# Nanobody swaps against a HicB family antitoxin

The target is a type II toxin-antitoxin system HicB family antitoxin from Bacillota.

Target sequence: MDRNIMFYAVFDYDDDPISIYFPDLPGCFSCGSSTEEAMTMAKEALDLYLEDMKEDEIPRANPYEEIKAKGLNQRIFPIKTSRKR

Starting nanobody, numbered sequentially rather than by an antibody scheme: DVQLVESGGGLVQPGGSLRLSCAASGRTSSIYAMGWFRQAPGKEREFIGAISWSGGITYYAVSEKGRFTISRDNSKNTLYLQMNSLRPEDTAVYYCAALRRYGNVQRESRYNYWGQGTLVTVSS

Predicted starting complex, target first:
Amino acid sequence: MDRNIMFYAVFDYDDDPISIYFPDLPGCFSCGSSTEEAMTMAKEALDLYLEDMKEDEIPRANPYEEIKAKGLNQRIFPIKTSRKR
Amino acid sequence: DVQLVESGGGLVQPGGSLRLSCAASGRTSSIYAMGWFRQAPGKEREFIGAISWSGGITYYAVSEKGRFTISRDNSKNTLYLQMNSLRPEDTAVYYCAALRRYGNVQRESRYNYWGQGTLVTVSS
Repeated sequence: MDRNIMFYAVFDYDDDPISIYFPDLPGCFSCGSSTEEAMTMAKEALDLYLEDMKEDEIPRANPYEEIKAKGLNQRIFPIKTSRKR
Repeated sequence: DVQLVESGGGLVQPGGSLRLSCAASGRTSSIYAMGWFRQAPGKEREFIGAISWSGGITYYAVSEKGRFTISRDNSKNTLYLQMNSLRPEDTAVYYCAALRRYGNVQRESRYNYWGQGTLVTVSS
């Protein structure tokens, strides 16, 4: 079922640079100066975060419908890692 | 190129409160998150919590949720740790640290800059 690891990231455009966090990955933060850079930085942050984890420590991603943006200037993006379960 | 200086440590009685400050200077525009750690005598350094560059996102170690609050003033150069309901087990050297790019804010190895620490003693 969850063969490819993917987590949703919340991009907050009220921040400069754009701030990034992953609701399902406690303490996984990043940022970027544009949406394009933020996408790249989010993937790097995700990959580094998972590198520090053992397989049984990797949480399951919540579906998009359970991710709640906190403001009008937040966007939710799926971020895929090259790591598989 | 980034320097961090903690202050506000001292002796406090059990049940008391203390507010620690961390002043950042130098090339602070490269900081993306800041965190608080502590090290009790004879123990490994442990993560307390972290705050994003903007100050809009906080994350706390599960064991510290509810008693400690991390904040940043409108200036991005000062980090605070408000500690309430202090216990003798909170006695430790408290460190602030800064993370330049991204990653797991719980991992001390990801932090690029460290203060020298401030001692908090909780004792009657």

Every structure and every effect on binding described here is computed, not measured.

## Ile31 to Thr

What happens when Ile31, in the binder's CDR1, becomes the smaller, more polar Thr?

Predicted affinity is higher, and this candidate becomes the parent sequence. The starting nanobody cannot be placed reliably on the target, whereas this one settles with Thr31 just grazing target Cys31. So faint a contact does not explain the gain on its own.

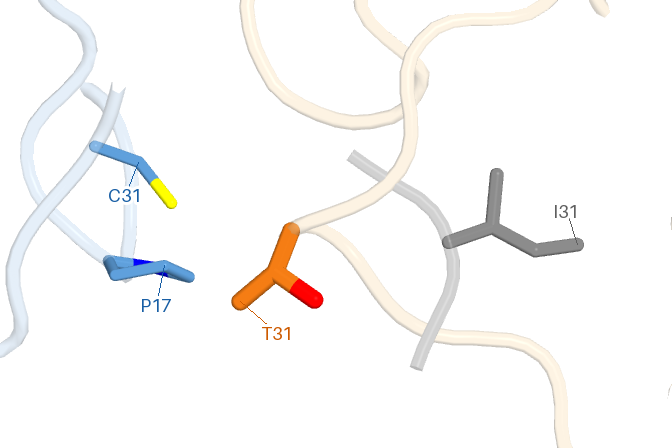
Ile31 to Thr, with the old binder laid onto the new pose, the old side chain in gray, the new one in orange, and target Pro17 and Cys31 in blue. Throughout, dashed lines are the polar contacts of just the one model drawn; only those that persist from model to model count as bonds in the text.

## Gly55 to His

How does the binder respond to swapping Gly55 to His in CDR2?

It ranks far worse, so Gly55 stays. The glycine makes no lasting contact with the target, yet with histidine the binding geometry becomes uncertain. The loop may need glycine's small size or its unusual backbone freedom.

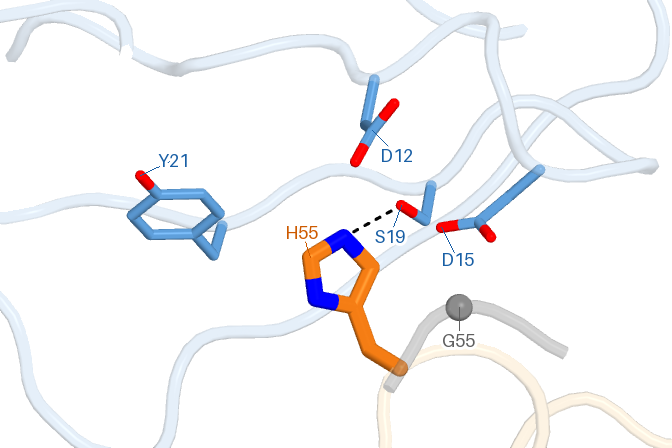
Gly55 to His, shown with target Asp12, Asp15, Ser19 and Tyr21.

## Leu99 to Ile

Does moving a side-chain branch, by swapping Leu99 to Ile in CDR3, make a difference?

Predicted affinity is about the same, and the parent sequence is kept. Neither side chain steadily touches the target. Elsewhere, binder Ser54 meets target Asp15, binder Tyr59 meets target Phe29, and binder Arg110 hydrogen-bonds to the backbone of target Leu48, but these additions bring no clear advantage.

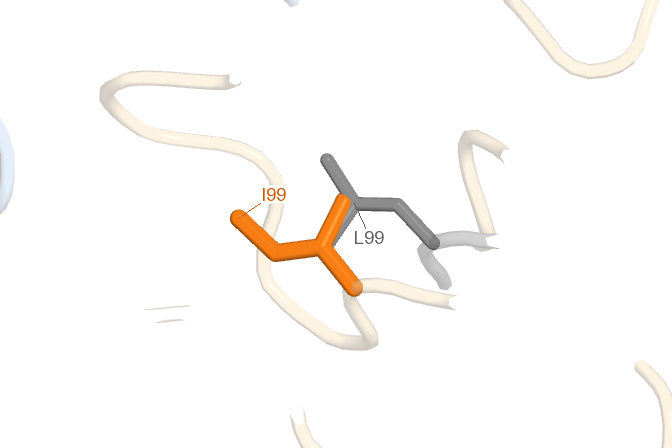
Leu99 to Ile, with no target residue near enough to draw.

## Gln106 to Tyr

What follows from swapping Gln106 to Tyr in CDR3?

The swap is expected to reduce affinity sharply and is set aside. Gln106 hydrogen-bonds to the backbone of Pro26 in a target loop, while the tyrosine candidate has no dependable placement. In this parent sequence, a bulky ring may be unable to make up for the amide's lost bond.

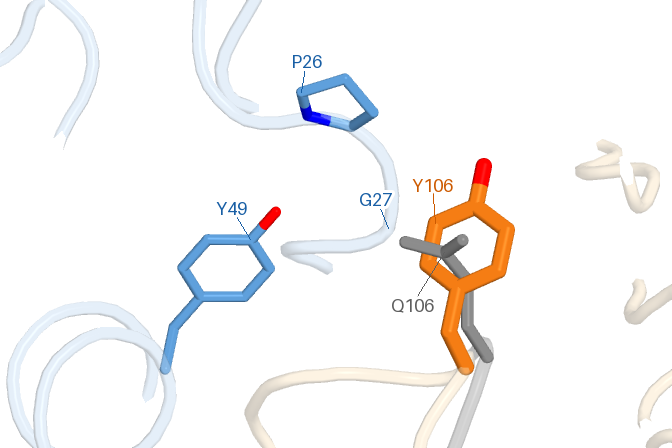
Gln106 to Tyr, shown with target Pro26, Gly27 and Tyr49.

## Tyr102 to Met

How does a flexible side chain compare with an aromatic one when CDR3 Tyr102 becomes Met?

This candidate ranks worse, and the parent sequence stands. Tyr102 lightly brushes target Phe29 and Ser30 on a strand, and Glu44 and Ala45 on a helix. With methionine the pose is uncertain, suggesting that even light ring contacts help seat this version of the binder.

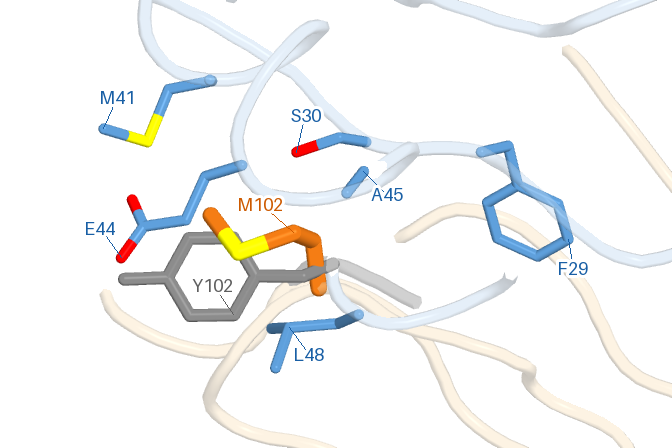
Tyr102 to Met among target Phe29, Ser30, Met41, Glu44, Ala45 and Leu48.

## Trp53 to Leu, Gln106 to Tyr and Arg110 to His

What comes of combining Trp53 to Leu in CDR2 with Gln106 to Tyr and Arg110 to His in CDR3?

The trio is predicted to improve binding, and all three enter the parent sequence. Tyr106 lies against target Pro26 and Gly27 in place of glutamine's hydrogen bond; proline and glycine offer a good surface for a flat ring. His110 rests on target Leu48, where arginine only skims Leu48 and Glu51. Neither residue at position 53 makes a steady contact.

Binder Ala33 gains contact with target Phe29, binder Ser54 with target Asp15, and binder Tyr102 hydrogen-bonds to target Glu44. Binder Ile57 leaves target Ser19 and Phe29. No single swap can take the credit, but the effect of Tyr106 evidently depends on its company.

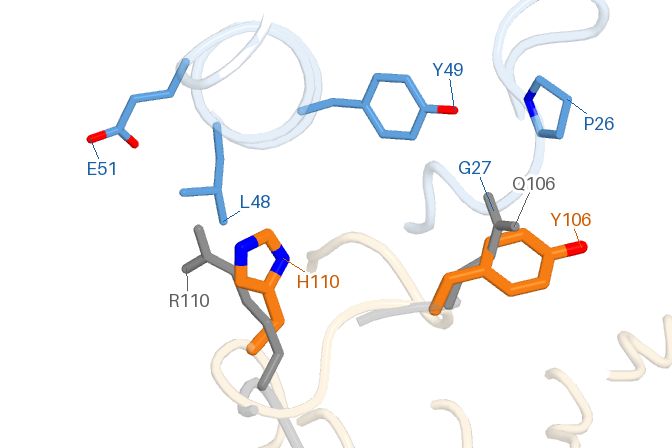
Gln106 to Tyr and Arg110 to His, with target Pro26, Gly27, Leu48, Tyr49 and Glu51.

## Tyr102 to Met alongside Leu53, Tyr106 and His110

What does Tyr102 to Met do in this parent sequence?

Predicted affinity is lower, so tyrosine stays. Methionine keeps the contacts with target Ser30, Met41, Glu44 and Ala45, but gives up Leu48 and the hydrogen bond to Glu44. Binder Ser54 also parts from target Asp15. These losses, with nothing gained in return, plausibly account for the drop.

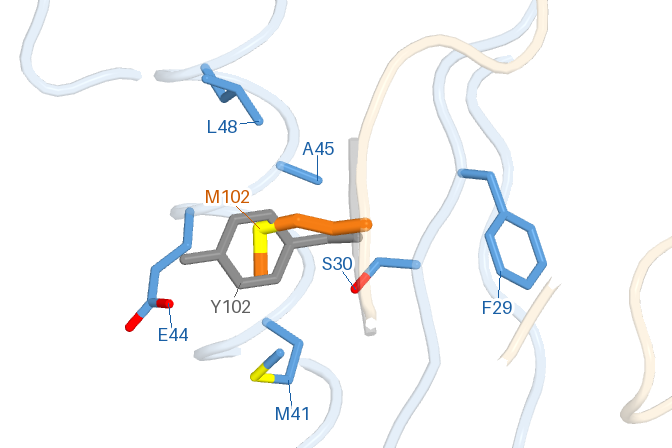
Tyr102 to Met, with target residues including Ser30, Met41, Glu44 and Leu48.

## Leu99 to Ile alongside Leu53, Tyr106 and His110

And how does Leu99 to Ile fare in the same setting?

It ranks about level with the parent sequence and is not adopted. Isoleucine sits against target Phe29, which leucine hardly reaches, but binder Ser52 loses its own contact with that ring. The two changes may cancel.

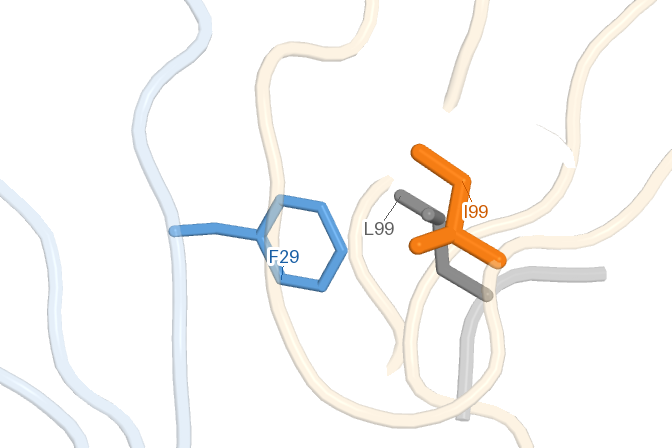
Leu99 to Ile beside target Phe29.

## Ser52 to Met, Tyr102 to Met and Asn112 to Asp

What is the effect of Ser52 to Met in CDR2 together with Tyr102 to Met and Asn112 to Asp in CDR3?

The set is predicted to impair binding and is dropped. Met52 touches target Phe29 as serine does, Met102 lacks tyrosine's hydrogen bond to target Glu44 and contact with Leu48, and position 112 has no steady partner either way. Binder Leu99 gains target Phe29 and binder Arg101 gains target Cys31, apparently too little to compensate. The cost cannot be assigned to one swap.

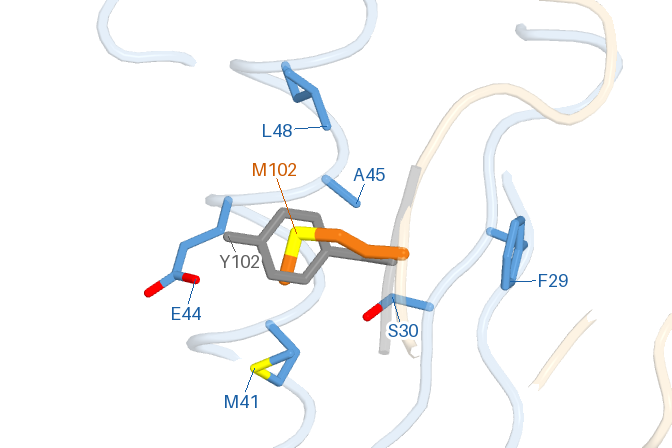
Tyr102 to Met from this combination, with target residues including Phe29, Met41, Glu44 and Leu48.

## Ser52 to Met

What does Ser52 to Met do by itself?

It ranks worse, leaving the parent sequence unchanged. Both side chains lie against target Phe29. Binder Leu99 now engages that ring too, while binder Arg101 loses Met41 on the target helix. Methionine generally suits an aromatic neighbor, but here its bulk may unsettle the fit of CDR3.

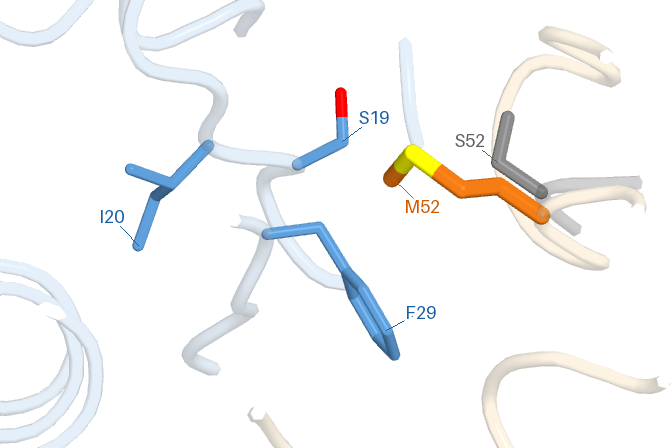
Ser52 to Met, shown with target Ser19, Ile20 and Phe29.

## Gly55 to Ser, Tyr59 to Arg and Leu99 to Glu

Where does a candidate land with Gly55 to Ser and Tyr59 to Arg in CDR2, plus Leu99 to Glu in CDR3?

Its predicted affinity is far lower, and none of the swaps is kept. In the parent sequence, Tyr59 covers target Gly27, Leu99 grazes target Phe29, and Gly55 has no stable contact. The candidate yields no trustworthy pose. Charges near this nonpolar patch could be responsible, as could the loss of glycine.

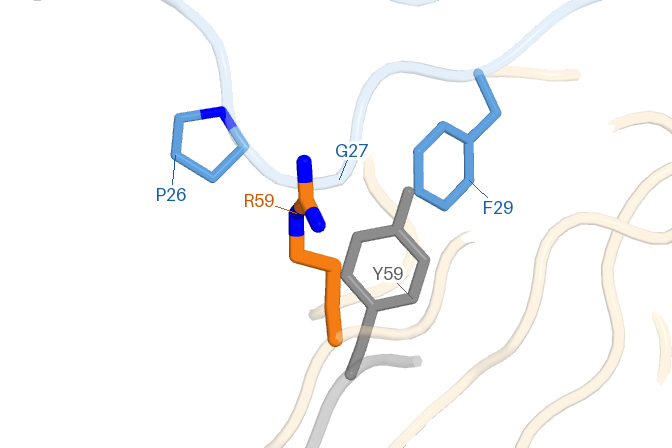
Tyr59 to Arg, shown with target Pro26, Gly27 and Phe29.

## Thr31 to Ile

Does it matter now if CDR1 reverts from Thr31 to Ile?

The reversal is expected to reduce affinity, so Thr31 remains. Neither residue holds a steady target contact here. Binder Ser54 trades its contact with target Asp15 for a hydrogen bond to the backbone of target Pro17, and binder Arg101 loses target Met41. Threonine's advantage therefore seems indirect, perhaps arising from how the loops sit.

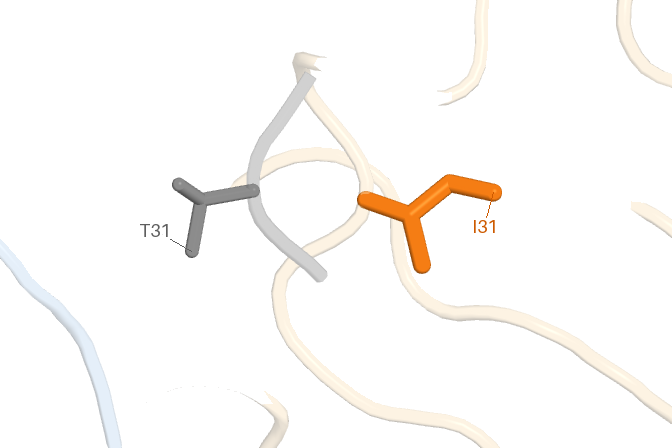
Thr31 to Ile, with the old binder laid onto the new pose and no target residue close enough to show.

## Tyr102 to Arg

What happens when Tyr102 to Arg brings a positive charge into CDR3?

The candidate ranks far worse and is discarded. Tyrosine nestles among target Ser30, Met41, Glu44, Ala45 and Leu48 and hydrogen-bonds to Glu44. Arginine could in principle pair with that glutamate, but no reliable pose emerges. The site's nonpolar side chains probably make it a poor home for a charge.

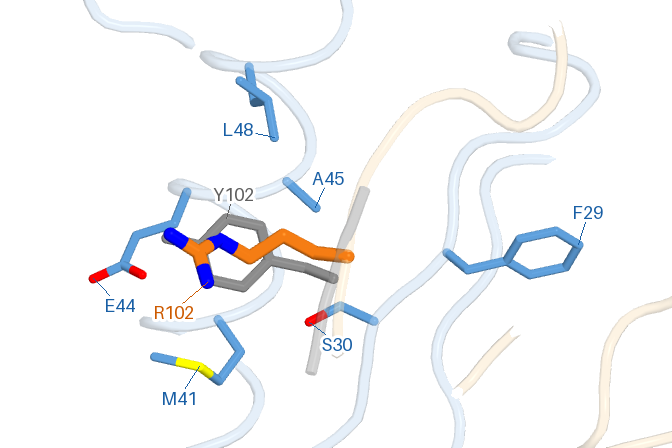
Tyr102 to Arg, with target residues including Met41, Glu44, Ala45 and Leu48.

## Gly55 to Tyr, Leu99 to Ile and Arg107 to Ala

How do Gly55 to Tyr in CDR2 and Leu99 to Ile and Arg107 to Ala in CDR3 act together?

They are predicted to impair binding severely, and the parent sequence is retained. The binder's placement becomes uncertain. Alanine cannot form Arg107's salt bridge with target Asp52, and tyrosine adds bulk at position 55, where glycine has no steady partner. Either is a likelier cause than Ile99, near target Phe29, which is neutral alone.

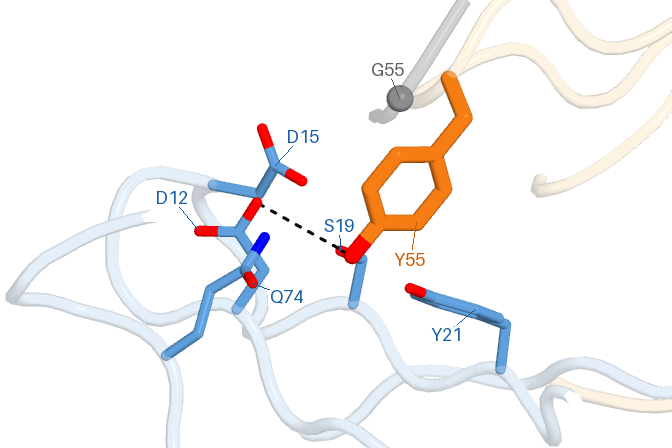
Gly55 to Tyr, shown with target Asp12, Asp15, Ser19, Tyr21 and Gln74.

## Ser52 to Met, Leu99 to Ile and Tyr102 to Met

What results when Ser52 to Met, Leu99 to Ile and Tyr102 to Met arrive in one candidate?

Together they are expected to enhance affinity, and this becomes the parent sequence. Met52 keeps serine's contact with target Phe29, and Ile99 engages the ring more fully than leucine. Met102 lies against target Ser30, Met41, Glu44 and Ala45, without tyrosine's hydrogen bond or its reach to target Leu48. Binder Ser54 leaves target Asp15 and hydrogen-bonds to the backbone of target Pro17.

Singly, two of these swaps rank worse and one is neutral. The three hydrophobic side chains may fit around the target strand best as a set, though the contacts alone do not show why.

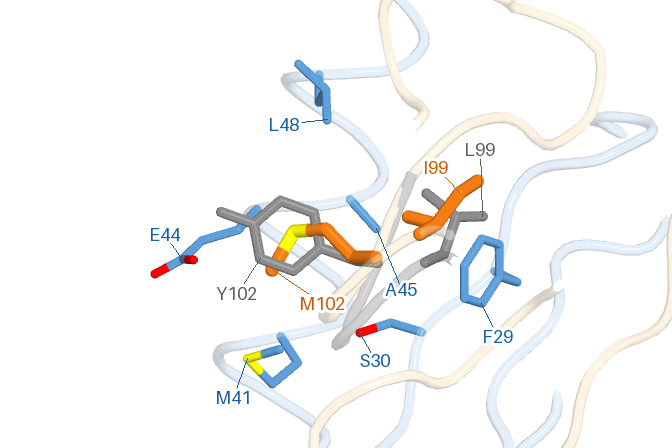
Tyr102 to Met and Leu99 to Ile, with target residues including Phe29, Ser30, Met41 and Glu44.

## Gly103 to Lys, Val105 to Ala and Arg107 to Tyr

How does CDR3 take Gly103 to Lys, Val105 to Ala and Arg107 to Tyr?

Predicted affinity is much lower, so all three are left behind. In the parent sequence, Gly103 and Val105 form backbone-to-backbone hydrogen bonds with target Phe29 and Gly27, respectively. Val105 also leans on both residues, while Arg107 now only grazes target Asp52. The candidate cannot be positioned with confidence. Lysine may crowd the backbone pairing and alanine may thin the packing, but their effects are not separated.

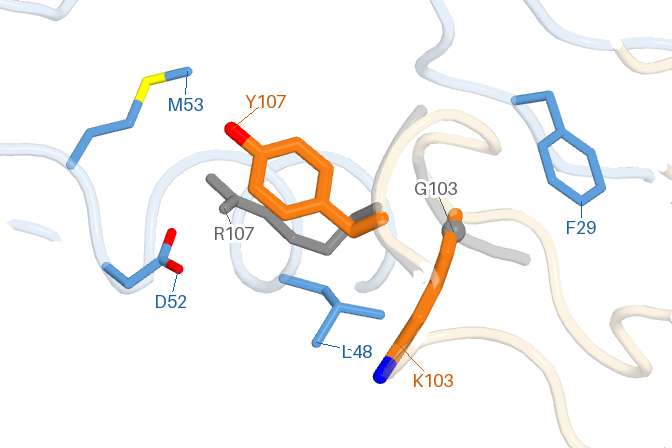
Arg107 to Tyr and Gly103 to Lys, laid onto the earlier design's pose, with target Phe29, Leu48, Asp52 and Met53.

## Ser29 to Phe

What does a large aromatic side chain do in CDR1, when the binder's Ser29 becomes Phe?

This candidate ranks better and takes over as the parent sequence. Binder position 29 has no steady target contact before or after. However, binder Thr31 now meets target Pro17, and binder Leu53 reaches target Phe29 and Cys31. Binder Tyr32 releases target Cys31, and binder Ser54 loses its hydrogen bond to target Pro17. The new ring may act by rearranging CDR1 and CDR2.

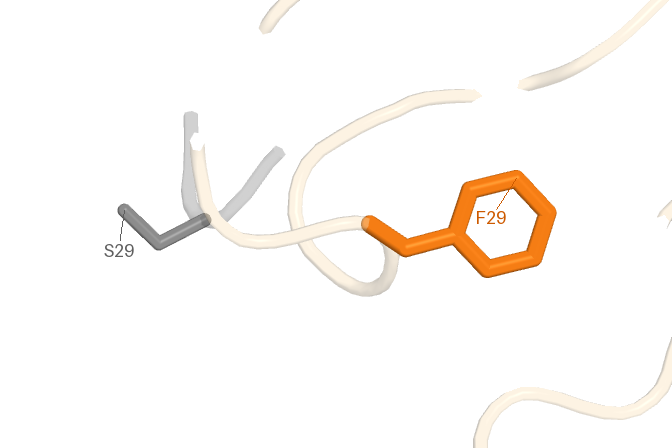
Binder Ser29 to Phe, with the old binder laid onto the new pose and no target residue within drawing range.

## Ser54 to Tyr, Ile99 to Val and Gly103 to Ser

What is the outcome of Ser54 to Tyr in CDR2 with Ile99 to Val and Gly103 to Ser in CDR3?

The combination is expected to reduce affinity greatly and is not carried forward. In the parent sequence, Ser54 hydrogen-bonds to target Asp15, Ile99 presses against target Phe29, and Gly103 pairs with that residue's backbone. No convincing pose survives the swaps. Added bulk at 54 or 103, or a shorter side chain at 99, could each contribute.

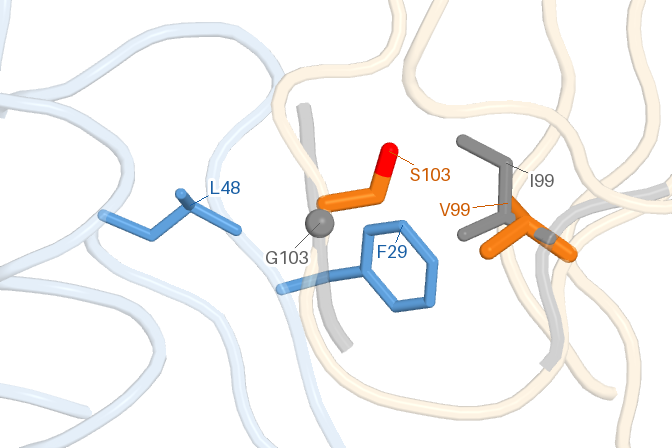
Gly103 to Ser and Ile99 to Val, shown with target Phe29 and Leu48.

## Tyr106 to Ser

What happens when Tyr106 to Ser keeps a hydroxyl in CDR3 but removes the ring?

The swap ranks far worse, and Tyr106 stays. Tyrosine covers target Pro26 and Gly27, whereas serine finds no lasting partner and the binder shifts. Binder Thr31 loses target Pro17, and binder Ala33 and Leu53 lose target Phe29. Binder Tyr59 and Met102 pick up that phenylalanine, and Met102 also reaches target Cys31. The tyrosine ring appears to anchor this arrangement.

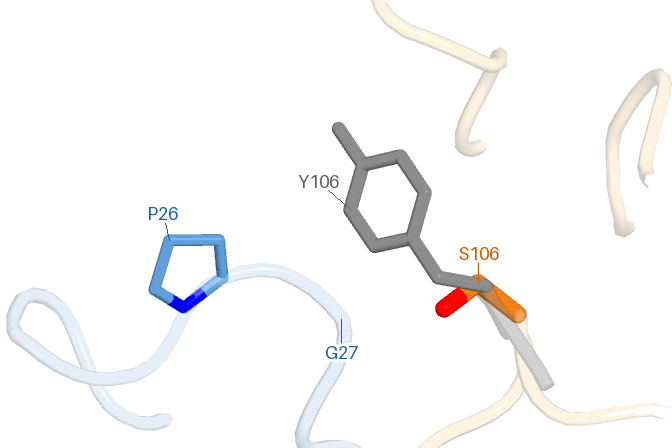
Tyr106 to Ser beside target Pro26 and Gly27.

## What this target wants from a binder

The best design is the candidate that adds Ser29 to Phe, and its predicted affinity is far higher than the starting nanobody's. It also carries Ile31 to Thr, Ser52 to Met, Trp53 to Leu, Leu99 to Ile, Tyr102 to Met, Gln106 to Tyr and Arg110 to His.

Its sequence: DVQLVESGGGLVQPGGSLRLSCAASGRTFSTYAMGWFRQAPGKEREFIGAIMLSGGITYYAVSEKGRFTISRDNSKNTLYLQMNSLRPEDTAVYYCAAIRRMGNVYRESHYNYWGQGTLVTVSS

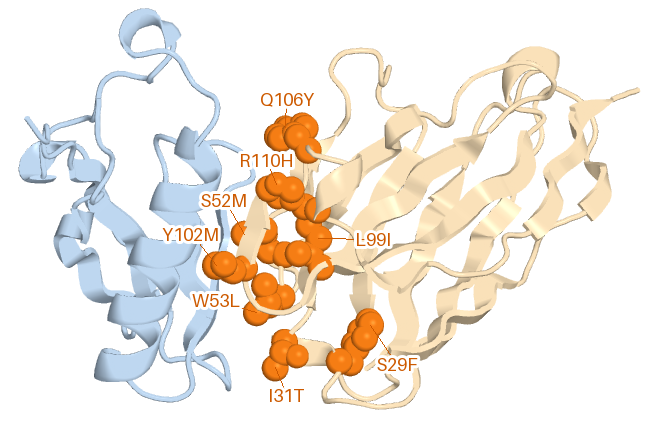
The whole final complex, with the target pale blue, the binder pale orange, and side chains that differ from the start as orange spheres.

The predictions favor a CDR3 that pairs with the target's backbone, with binder Arg101, Gly103 and Val105 hydrogen-bonding to target Cys31, Phe29 and Gly27, respectively. They also favor nonpolar side chains around target Phe29, supplied by binder Ala33, Met52, Leu53, Ile99 and Val105, and aromatic rings at binder positions 59 and 106 over target Pro26 and Gly27.

Along the target helix, binder Arg101 forms a salt bridge with target Glu37, binder Asn104 meets target Tyr49, and binder His110 meets target Leu48. Binder position 102 suits a large uncharged side chain, with methionine coming out ahead of tyrosine only alongside Met52 and Ile99. Small polar residues face the target's acidic loop, where binder Ser54, Ser30 and Thr31 meet target Asp15, the Asp16 backbone and Pro17. Binder Phe29 is favored despite having no steady contact.

The predictions disfavor Ile31, Arg102 and Ser106 in the binder. Every candidate that replaces Gly55 or Gly103, or puts charges at 59 and 99, also ranks far worse, although of these only Gly55 to His is tested alone. Swaps are best judged in context, since one that lowers predicted affinity by itself can belong to a combination that raises it.